Nanobody variants against a DUF503 domain-containing protein

The target was a DUF503 domain-containing protein from Youngiibacter, possibly a single domain of it: MIHTAIGRFTLRADHVNSLKEKRSIVSGLKSRVSSRFNASTCEADLMDSHKDIVIGVAVVSGSKETAMREMGRIADFIDLNGVAELISEEIEIHSF

The starting nanobody, numbered sequentially like the target rather than by an antibody scheme: EVQLVESGGGLVQAGGSLRLSCVASGIDISDKRMAWYRQPPGNERDWVATIRLDRANYADSVKGRFTVSRDNAKNTLYLQMNSLEPEDTATYYCWDLPNDIWGQGTLVTVSS

Modelled complex:
């Protein structure tokens, strides 16, 4: 069985004053997640917002428990990133 | 040393409600990512809900019917289950995701 955990993380960066500054934060966060975890990342929504960021993350595993544990570690890493506040997280598991 | 003890399971008729409790010891759950899983008879364990701080996520099959919460003063995780269906019959487990620690489970049986 192949199990995929997919996370959508919404963050707010109150200190950010431009789209250029936001893009730098988004790029840095994606890079840190990708370098630390075996996960795929993207910016998923709200590209026009100065302060709101949506990051998508996917992990795959042969075990639902392992996929969810790894996604939980990624979510906690994002929450402690220090440059933007995690406002919401939406996590799903899909299997085939 | 870390222990999770589930309680509150039982027999309930379809449409009914139950509240499950998971009392933790040896760990402070107030800022930990915690989860509920369930294992239907003869089936694999399946994810039900995850919570960290005030953020919760739910499996599609339980959205709108189940609510996960915690009482930090009692170091207890809860699962409020409403509008129960026979398909919700399972042993329910509390899981400490960071430490990979599971409780012993509490059985919920939903009869029609």
């Amino acid at each position: 069985m192949i199990h995929t955990a997919i996370g959508r993380f919404t963050l707010r960066a109150d200190h950010v004053n431009s789209l250029k500054e936001k893009r730098s934060i988004v790029s840095g966060l994606k890079s840190r997640v990708s370098s630390r975890f075996n996960a795929s990342t993207c910016e998923a929504d709200l590209m026009d917002s100065h302060k709101d960021i949506v990051i998508g993350v996917a992990v795959v595993s042969g075990s639902k428990e392992t996929a969810m544990r790894e996604m939980g570690r990624i979510a906690d890493f994002i929450d402690l990133n220090g440059v933007a506040e995690l406002i919401s997280e939406e996590i799903e598991i899909h299997s085939f | 040393e870390v222990q999770l003890v589930e309680s509150g399971g039982g027999l309930v008729q379809a449409g009914g409600s139950l509240r499950l409790s998971c009392v933790a010891s040896g760990i402070d759950i107030s800022d930990k990512r915690m989860a509920w899983y369930r294992q239907p008879p003869g089936n694999e364990r399946d994810w039900v809900a995850t919570i960290r701080l005030d953020r919760a996520n739910y499996a599609d099959s339980v959205k709108g019917r189940f609510t996960v919460s915690r009482d930090n003063a009692k170091n207890t995780l809860y699962l409020q289950m409403n509008s129960l269906e026979p398909e919700d019959t399972a042993t329910y487990y509390c899981w400490d995701l960071p430490n990979d620690i599971w409780g012993q489970g509490t059985l919920v049986t939903v009869s029609s």

All structures and binding effects described here were computed, not measured.

1. The first mutant was R55->F, in the binder's CDR2. R55 had formed salt bridges with the target's D79 and E89 and lain against strand residues L86, S88 and E89. For this variant, we'd expect stronger binding than the starting design's. F55 gave up both salt bridges but covered the whole stretch from L86 to E89, now including I87. A flat, nonpolar ring probably suited this surface better than a flexible charged chain. The mutant became the running best.

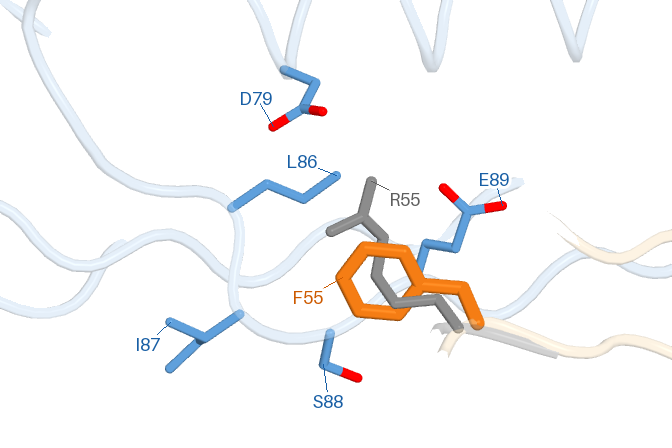
R55->F beside the target's D79 and L86 to E89, with the old side chain gray, the new one orange and target residues blue. Each close-up shows one of several predicted models, with close polar atoms joined by dashes; the discussion ignores those that don't recur across predictions.

2. P98->I changed a CDR3 residue that had made no lasting contact with the target. The swap was predicted to benefit binding and was kept. I98 rested against G72 and R73 on the target's helix, and the backbones of binder residues 97 and 98 both gained hydrogen bonds to its R69. Removing proline's ring may have let the loop settle while isoleucine supplied nonpolar contact.

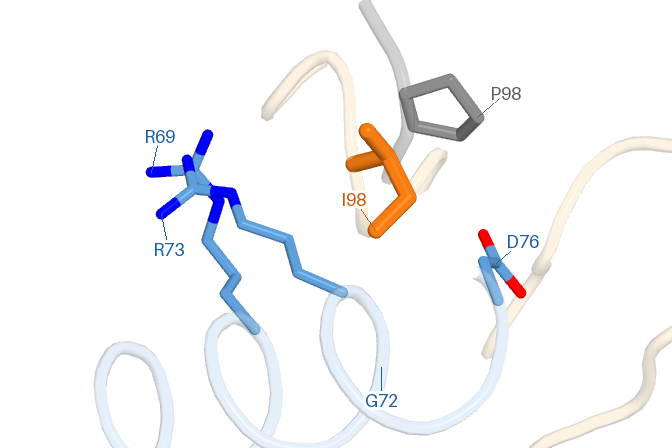
P98->I with the target's R69, G72, R73 and D76.

3. N57->V/D100->E altered both CDR2 and CDR3. N57 had touched the target's E90 and I91 and hydrogen-bonded to the I91 backbone, while D100 had made a salt bridge with R69. This mutant was expected to bind far more weakly than the running best. It could not be placed reliably on the target. Valine's side chain cannot hydrogen-bond and glutamate moves the charge farther out, but neither swap could be blamed individually.

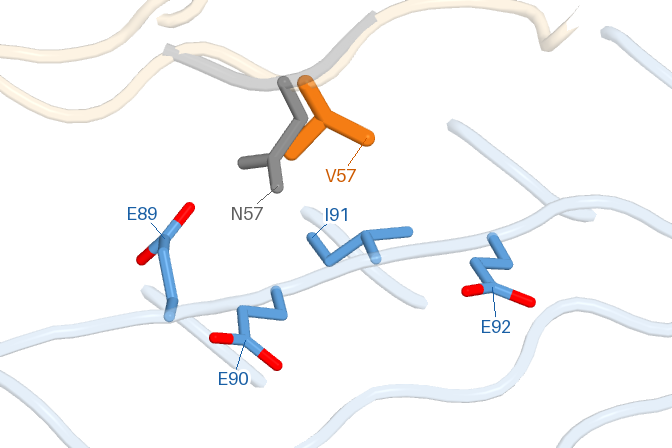
N57->V with the target's E89 to E92.

4. F55->D/L97->W replaced the ring covering the target's L86 to E89 and a CDR3 leucine that touched M68 and R69. We'd expect much weaker binding than the running best's. D55 kept only S88 and a hydrogen bond to the E89 backbone, while W97 met M68 and G72 but not R69. The binder's R33 also left G72 for A75 and D79. Either an acid on an acidic surface or a bulky ring against the helix could have shifted the pose.

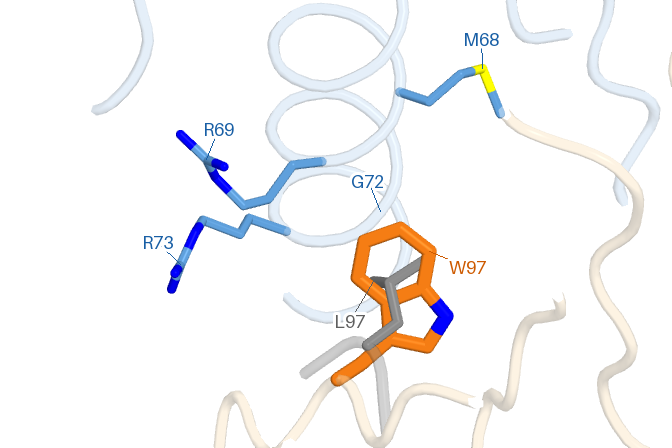
L97->W with the target's M68, R69, G72 and R73, the old binder laid onto the new pose.

5. L97->K was a single swap of the leucine that lay against the target's M68 and R69 and hydrogen-bonded to R69 through its backbone. For binding, it was predicted to be severely detrimental. No trustworthy complex emerged, leaving no new contacts to read. A plausible reason is that lysine brought a positive charge next to R69, where a nonpolar side chain had fitted.

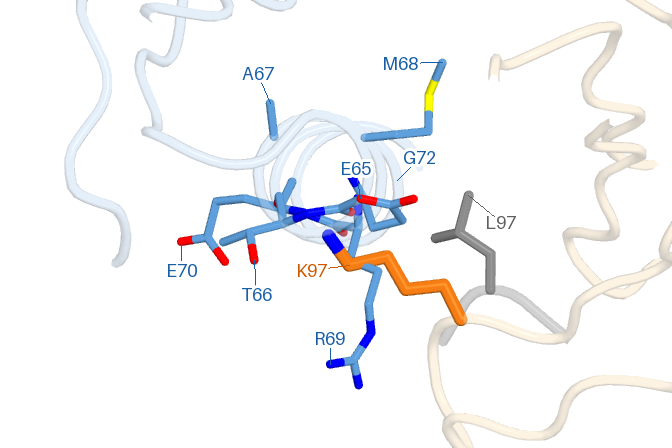
L97->K near the target's E65 to E70 and G72, the variant laid onto the earlier design's pose.

6. F55->K put a positive charge where phenylalanine had covered the target's L86 to E89. The variant was predicted to bind more weakly than the running best. K55 reached the same four residues but formed no salt bridge. With arginine also trailing phenylalanine here, the site seemed to value a broad nonpolar face over charge.

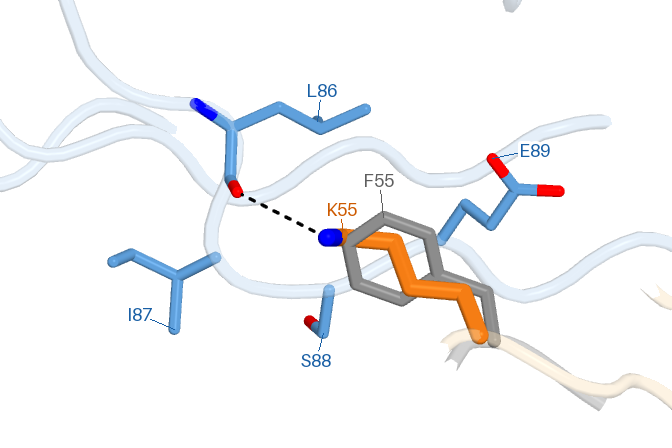
F55->K with the target's L86, I87, S88 and E89.

7. R52->Y replaced a CDR2 arginine that had leaned on the target's D76 and formed salt bridges with both D76 and D79. Here we'd expect weaker binding than the running best's. Y52 managed only a hydrogen bond to D79. A neutral hydroxyl was probably a poor substitute for a positive group serving two acids, so the aromatic-for-arginine exchange favored at position 55 did not transfer.

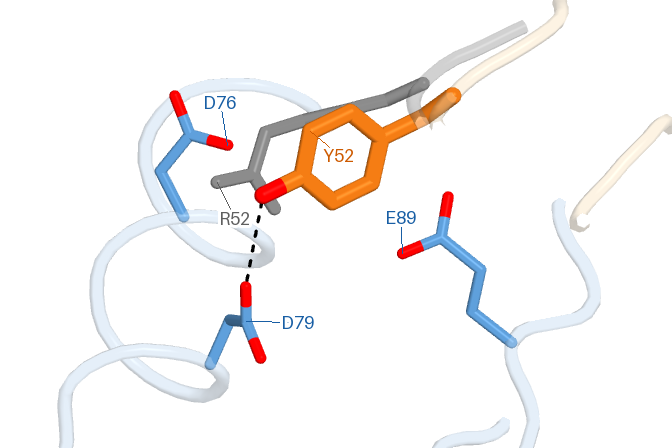
R52->Y with the target's D76, D79 and E89.

8. N57->R lengthened the binder residue that touched the target's E90 and I91 and hydrogen-bonded to the I91 backbone. The predicted effect on binding was strongly detrimental. The mutant found no dependable position on the target. Although the nearby glutamates might seem to invite arginine, the site probably needed a short polar group placed precisely against the strand's backbone.

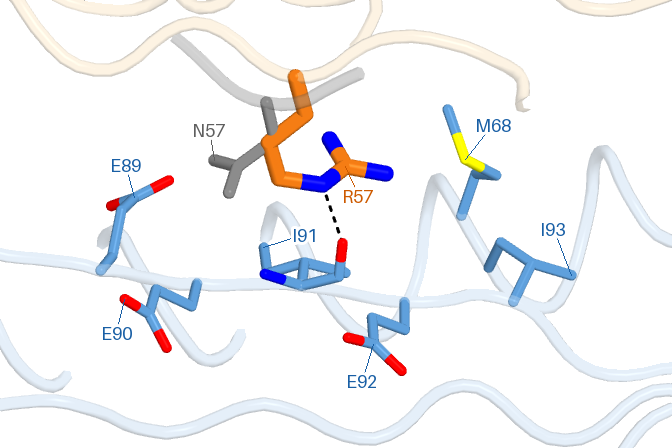
N57->R with the target's M68 and E89 to I93.

9. R33->K kept the charge of a CDR1 residue that sat against the target's G72, hydrogen-bonded to its backbone and formed salt bridges with D76 and E89. This variant was expected to show far weaker binding than the running best. K33 still reached G72 and D76 but lost the hydrogen bond and the E89 bridge. The binder's R52 shifted toward E89, and its L97 and I98 each lost some helix contact. Lysine's single amino group apparently could not span helix and strand as arginine's broad guanidinium had.

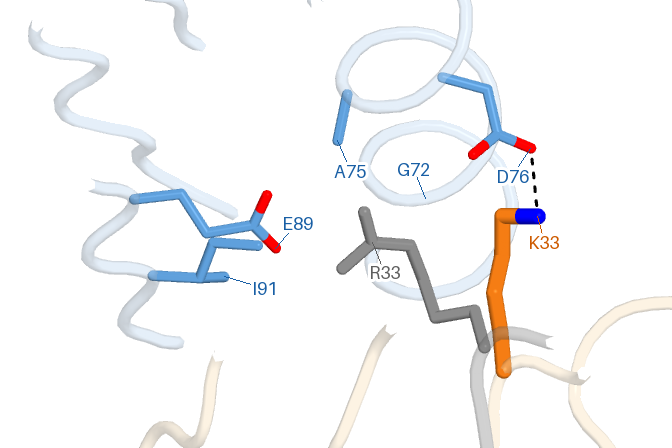
R33->K with the target's G72, A75, D76, E89 and I91.

10. A56->L/L97->V paired a CDR2 position that made no regular target contact with the leucine touching the target's M68 and R69. We'd expect stronger binding than the running best's, and both swaps were carried forward. L56 also stayed clear of the target, while V97 touched only R69, without the backbone hydrogen bond. These contacts did not explain the gain, and neither swap could take the credit alone.

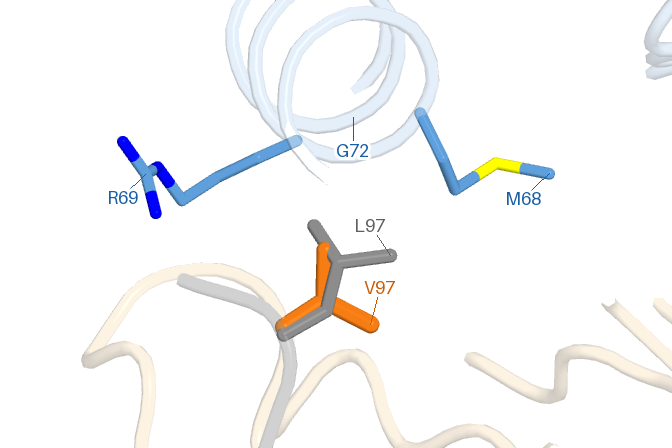
L97->V with the target's M68, R69 and G72.

11. L56->F/V97->P revisited the same two binder positions, where L56 had been out of contact and V97 had rested on the target's R69. The pair was predicted to be detrimental to binding. F56 made no lasting contact and P97 only grazed R69. The binder's I98 also lost G72 and R73, and its W95 lost M68. Proline may have reshaped CDR3, though a contribution from F56 could not be excluded.

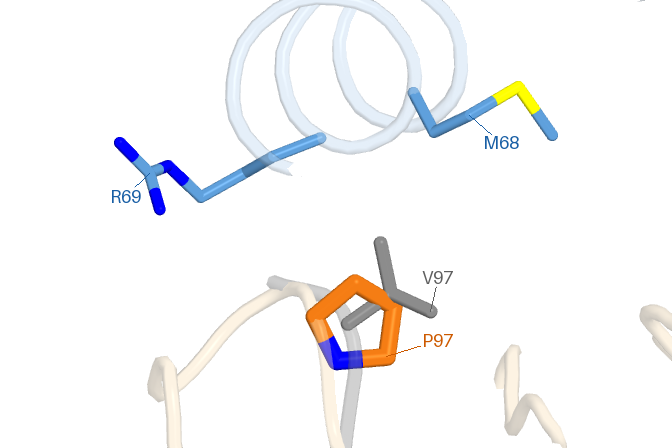
V97->P with the target's M68 and R69.

12. R33->K came up again, now alongside L56 and V97, with the arginine still tied to the target's G72, D76 and E89. The mutant was predicted to bind much more weakly than the running best. As before, K33 kept the D76 salt bridge but lost E89 and the G72 hydrogen bond, and the binder's R52 picked up E89. The repeat supported the idea that arginine's shape mattered as well as its charge.

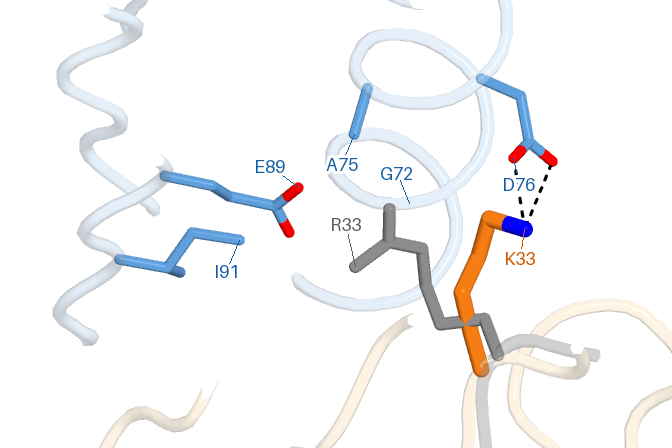
R33->K with the target's G72, A75, D76, E89 and I91.

13. N57->G removed a side chain that, in this running best, hydrogen-bonded to the backbone of the target's E89 and I91 and touched E90 and I91. For this variant, we'd expect weaker binding than the running best's. G57 had no persistent contact, and the binder's R33 lost its hydrogen bond to G72, although V97 gained M68. The asparagine amide had probably anchored CDR2 to the strand.

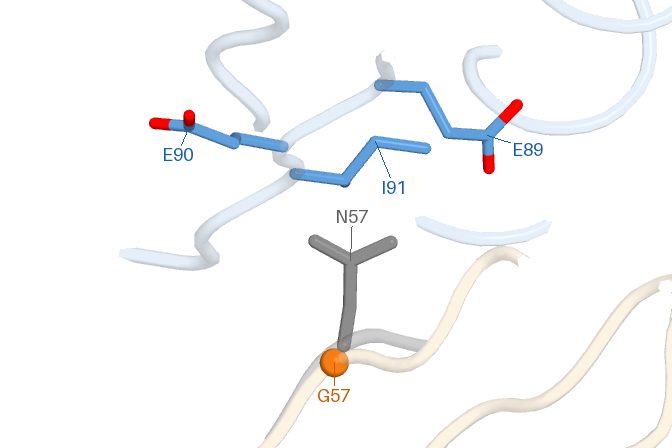
N57->G with the target's E89, E90 and I91.

14. N57->T offered another small polar residue in place of the amide bonded to the target's E89 and I91 backbone. For binding, the swap was predicted to be detrimental. T57 merely brushed E89, E90 and I91, without either hydrogen bond. Polarity alone seemed insufficient, perhaps because threonine is shorter and lacks the amide's separate donor and acceptor.

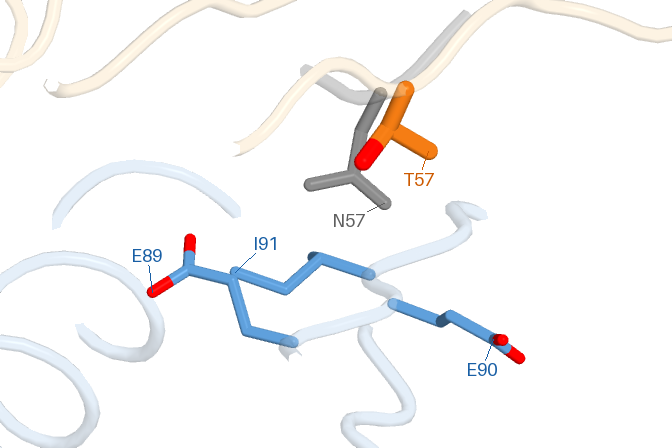
N57->T with the target's E89, E90 and I91.

15. W95->L shrank a residue at the base of CDR3 that had pressed against the target's E65, M68 and R69. This variant was expected to bind more strongly than the running best, and it took over that role. L95 made no consistent target contact, so new interactions could not explain the gain. The tryptophan may have crowded the helix, a reminder that a contact is not necessarily a favorable one.

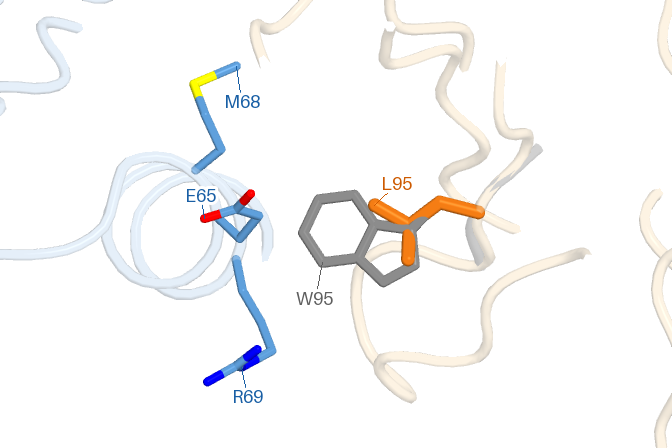
W95->L with the target's E65, M68 and R69.

16. D54->S removed a negative charge from a CDR2 position that had not engaged the target. We'd expect binding about on par with the running best's. S54 likewise stayed out of contact, which probably explained why the charge mattered so little. The running best retained D54.

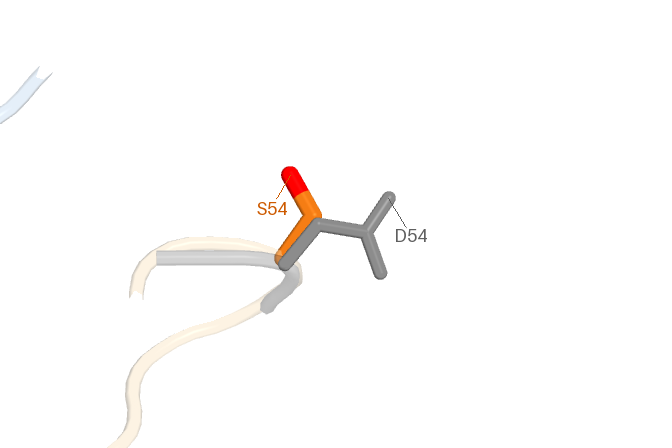
D54->S, with no target residue close enough to be drawn.

17. R33->N/N57->R changed the arginine bridging the target's D76 and E89 along with the asparagine bonded to the E89 and I91 backbone. The combination was predicted to be highly detrimental to binding. It yielded no credible bound arrangement. An arginine at 57 evidently did not make up for one removed at 33. Since N57->R alone had been very damaging in an earlier background, the share due to R33->N remained unknown.

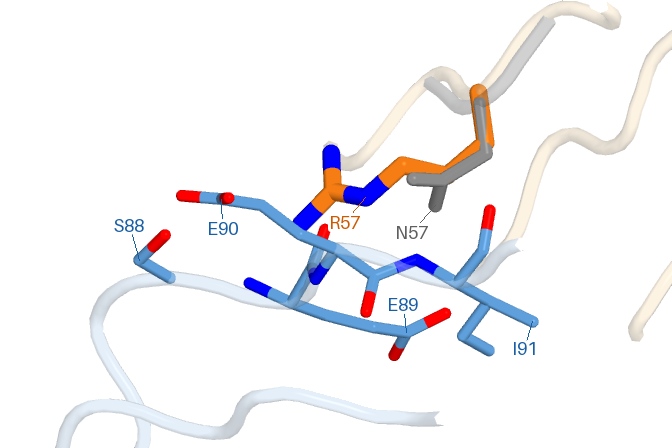
N57->R with the target's S88 to I91, the variant laid onto the earlier design's pose.

18. I98->W enlarged the CDR3 side chain resting on the target's G72 and R73. The mutant was predicted to show weaker binding than the running best. W98 kept R73 and gained contact and a hydrogen bond with D76, but it left G72. The binder's N57 also added a hydrogen bond to E89. The extra bonds apparently did not compensate for losing isoleucine's close fit over the glycine.

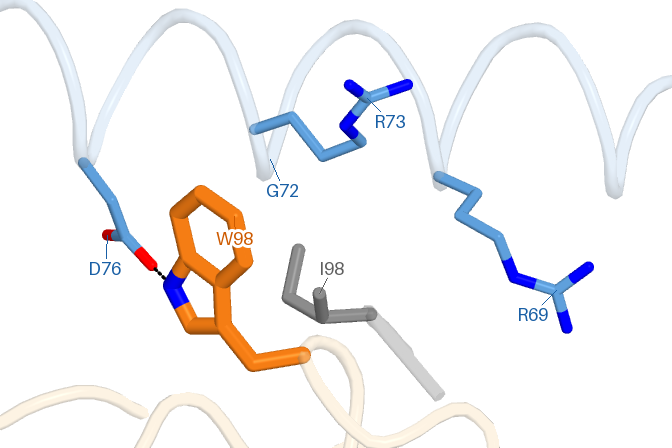
I98->W with the target's R69, G72, R73 and D76.

19. N57->D/I98->A altered the amide bonded to the target's E89 and I91 backbone and the isoleucine covering G72 and R73. We'd expect far weaker binding than the running best's. D57 held on to I91 but placed a negative charge near E89, while A98 scarcely reached R73. On the binder, V97 lost contact with R69 and L95 gained it. Charge repulsion and lost nonpolar contact were both plausible causes, and this mutant could not separate them.

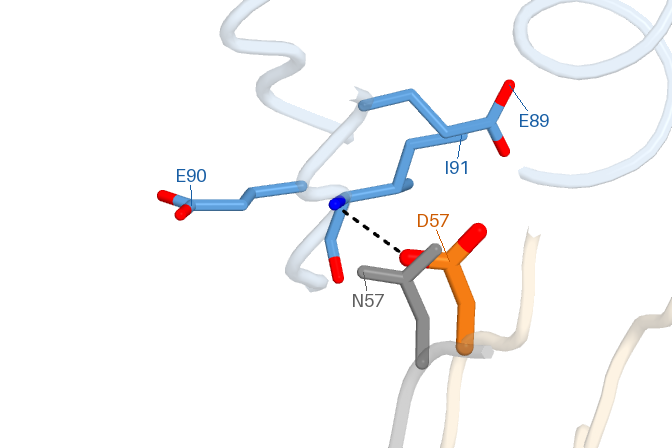
N57->D with the target's E89, E90 and I91.

The best design overall was mutant 15, which differed from the start by R55->F/A56->L/W95->L/L97->V/P98->I. Its modelled interface was confident, and it was predicted to bind far more strongly than the starting nanobody.

Its sequence: EVQLVESGGGLVQAGGSLRLSCVASGIDISDKRMAWYRQPPGNERDWVATIRLDFLNYADSVKGRFTVSRDNAKNTLYLQMNSLEPEDTATYYCLDVINDIWGQGTLVTVSS

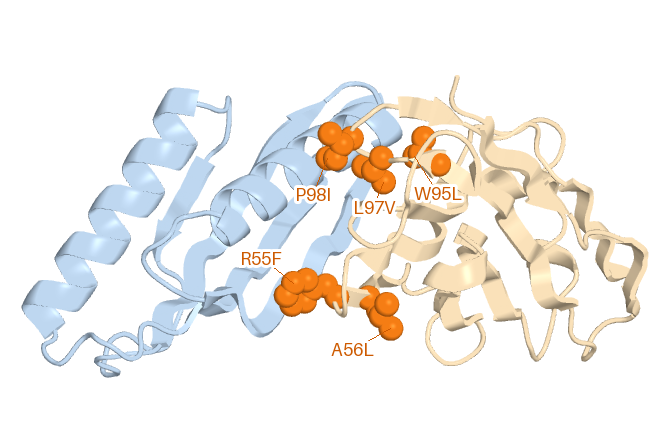
The whole final complex, with the target pale blue, the binder pale orange and side chains that differ from the start as orange spheres.

The predictions favored a binder that gripped both the target's helix and its neighboring strand. The acidic patch of D76, D79 and E89 called for arginines at binder positions 33 and 52. The strand favored phenylalanine at 55 over L86 to E89, and asparagine at 57 to bond with the backbone of E89 and I91. Along the helix, moderate nonpolar side chains did best: isoleucine at 98 over G72 and R73, valine at 97 by R69 (tested only with L56), and leucine rather than tryptophan at 95.

The binder's D100 and D46 paired with the target's R69 and K64, its Y37 and W102 touched E65, and its W47 met M68 and I93, though none was tested alone. Binder D60 remained close to the like-charged target E92, also untested.

The predictions argued against lysine at 33 or 97, tyrosine at 52, charged residues at 55, tryptophan at 98, and every replacement tried at 57. On this target, fit and precise hydrogen bonding appeared to matter more than added bulk or charge.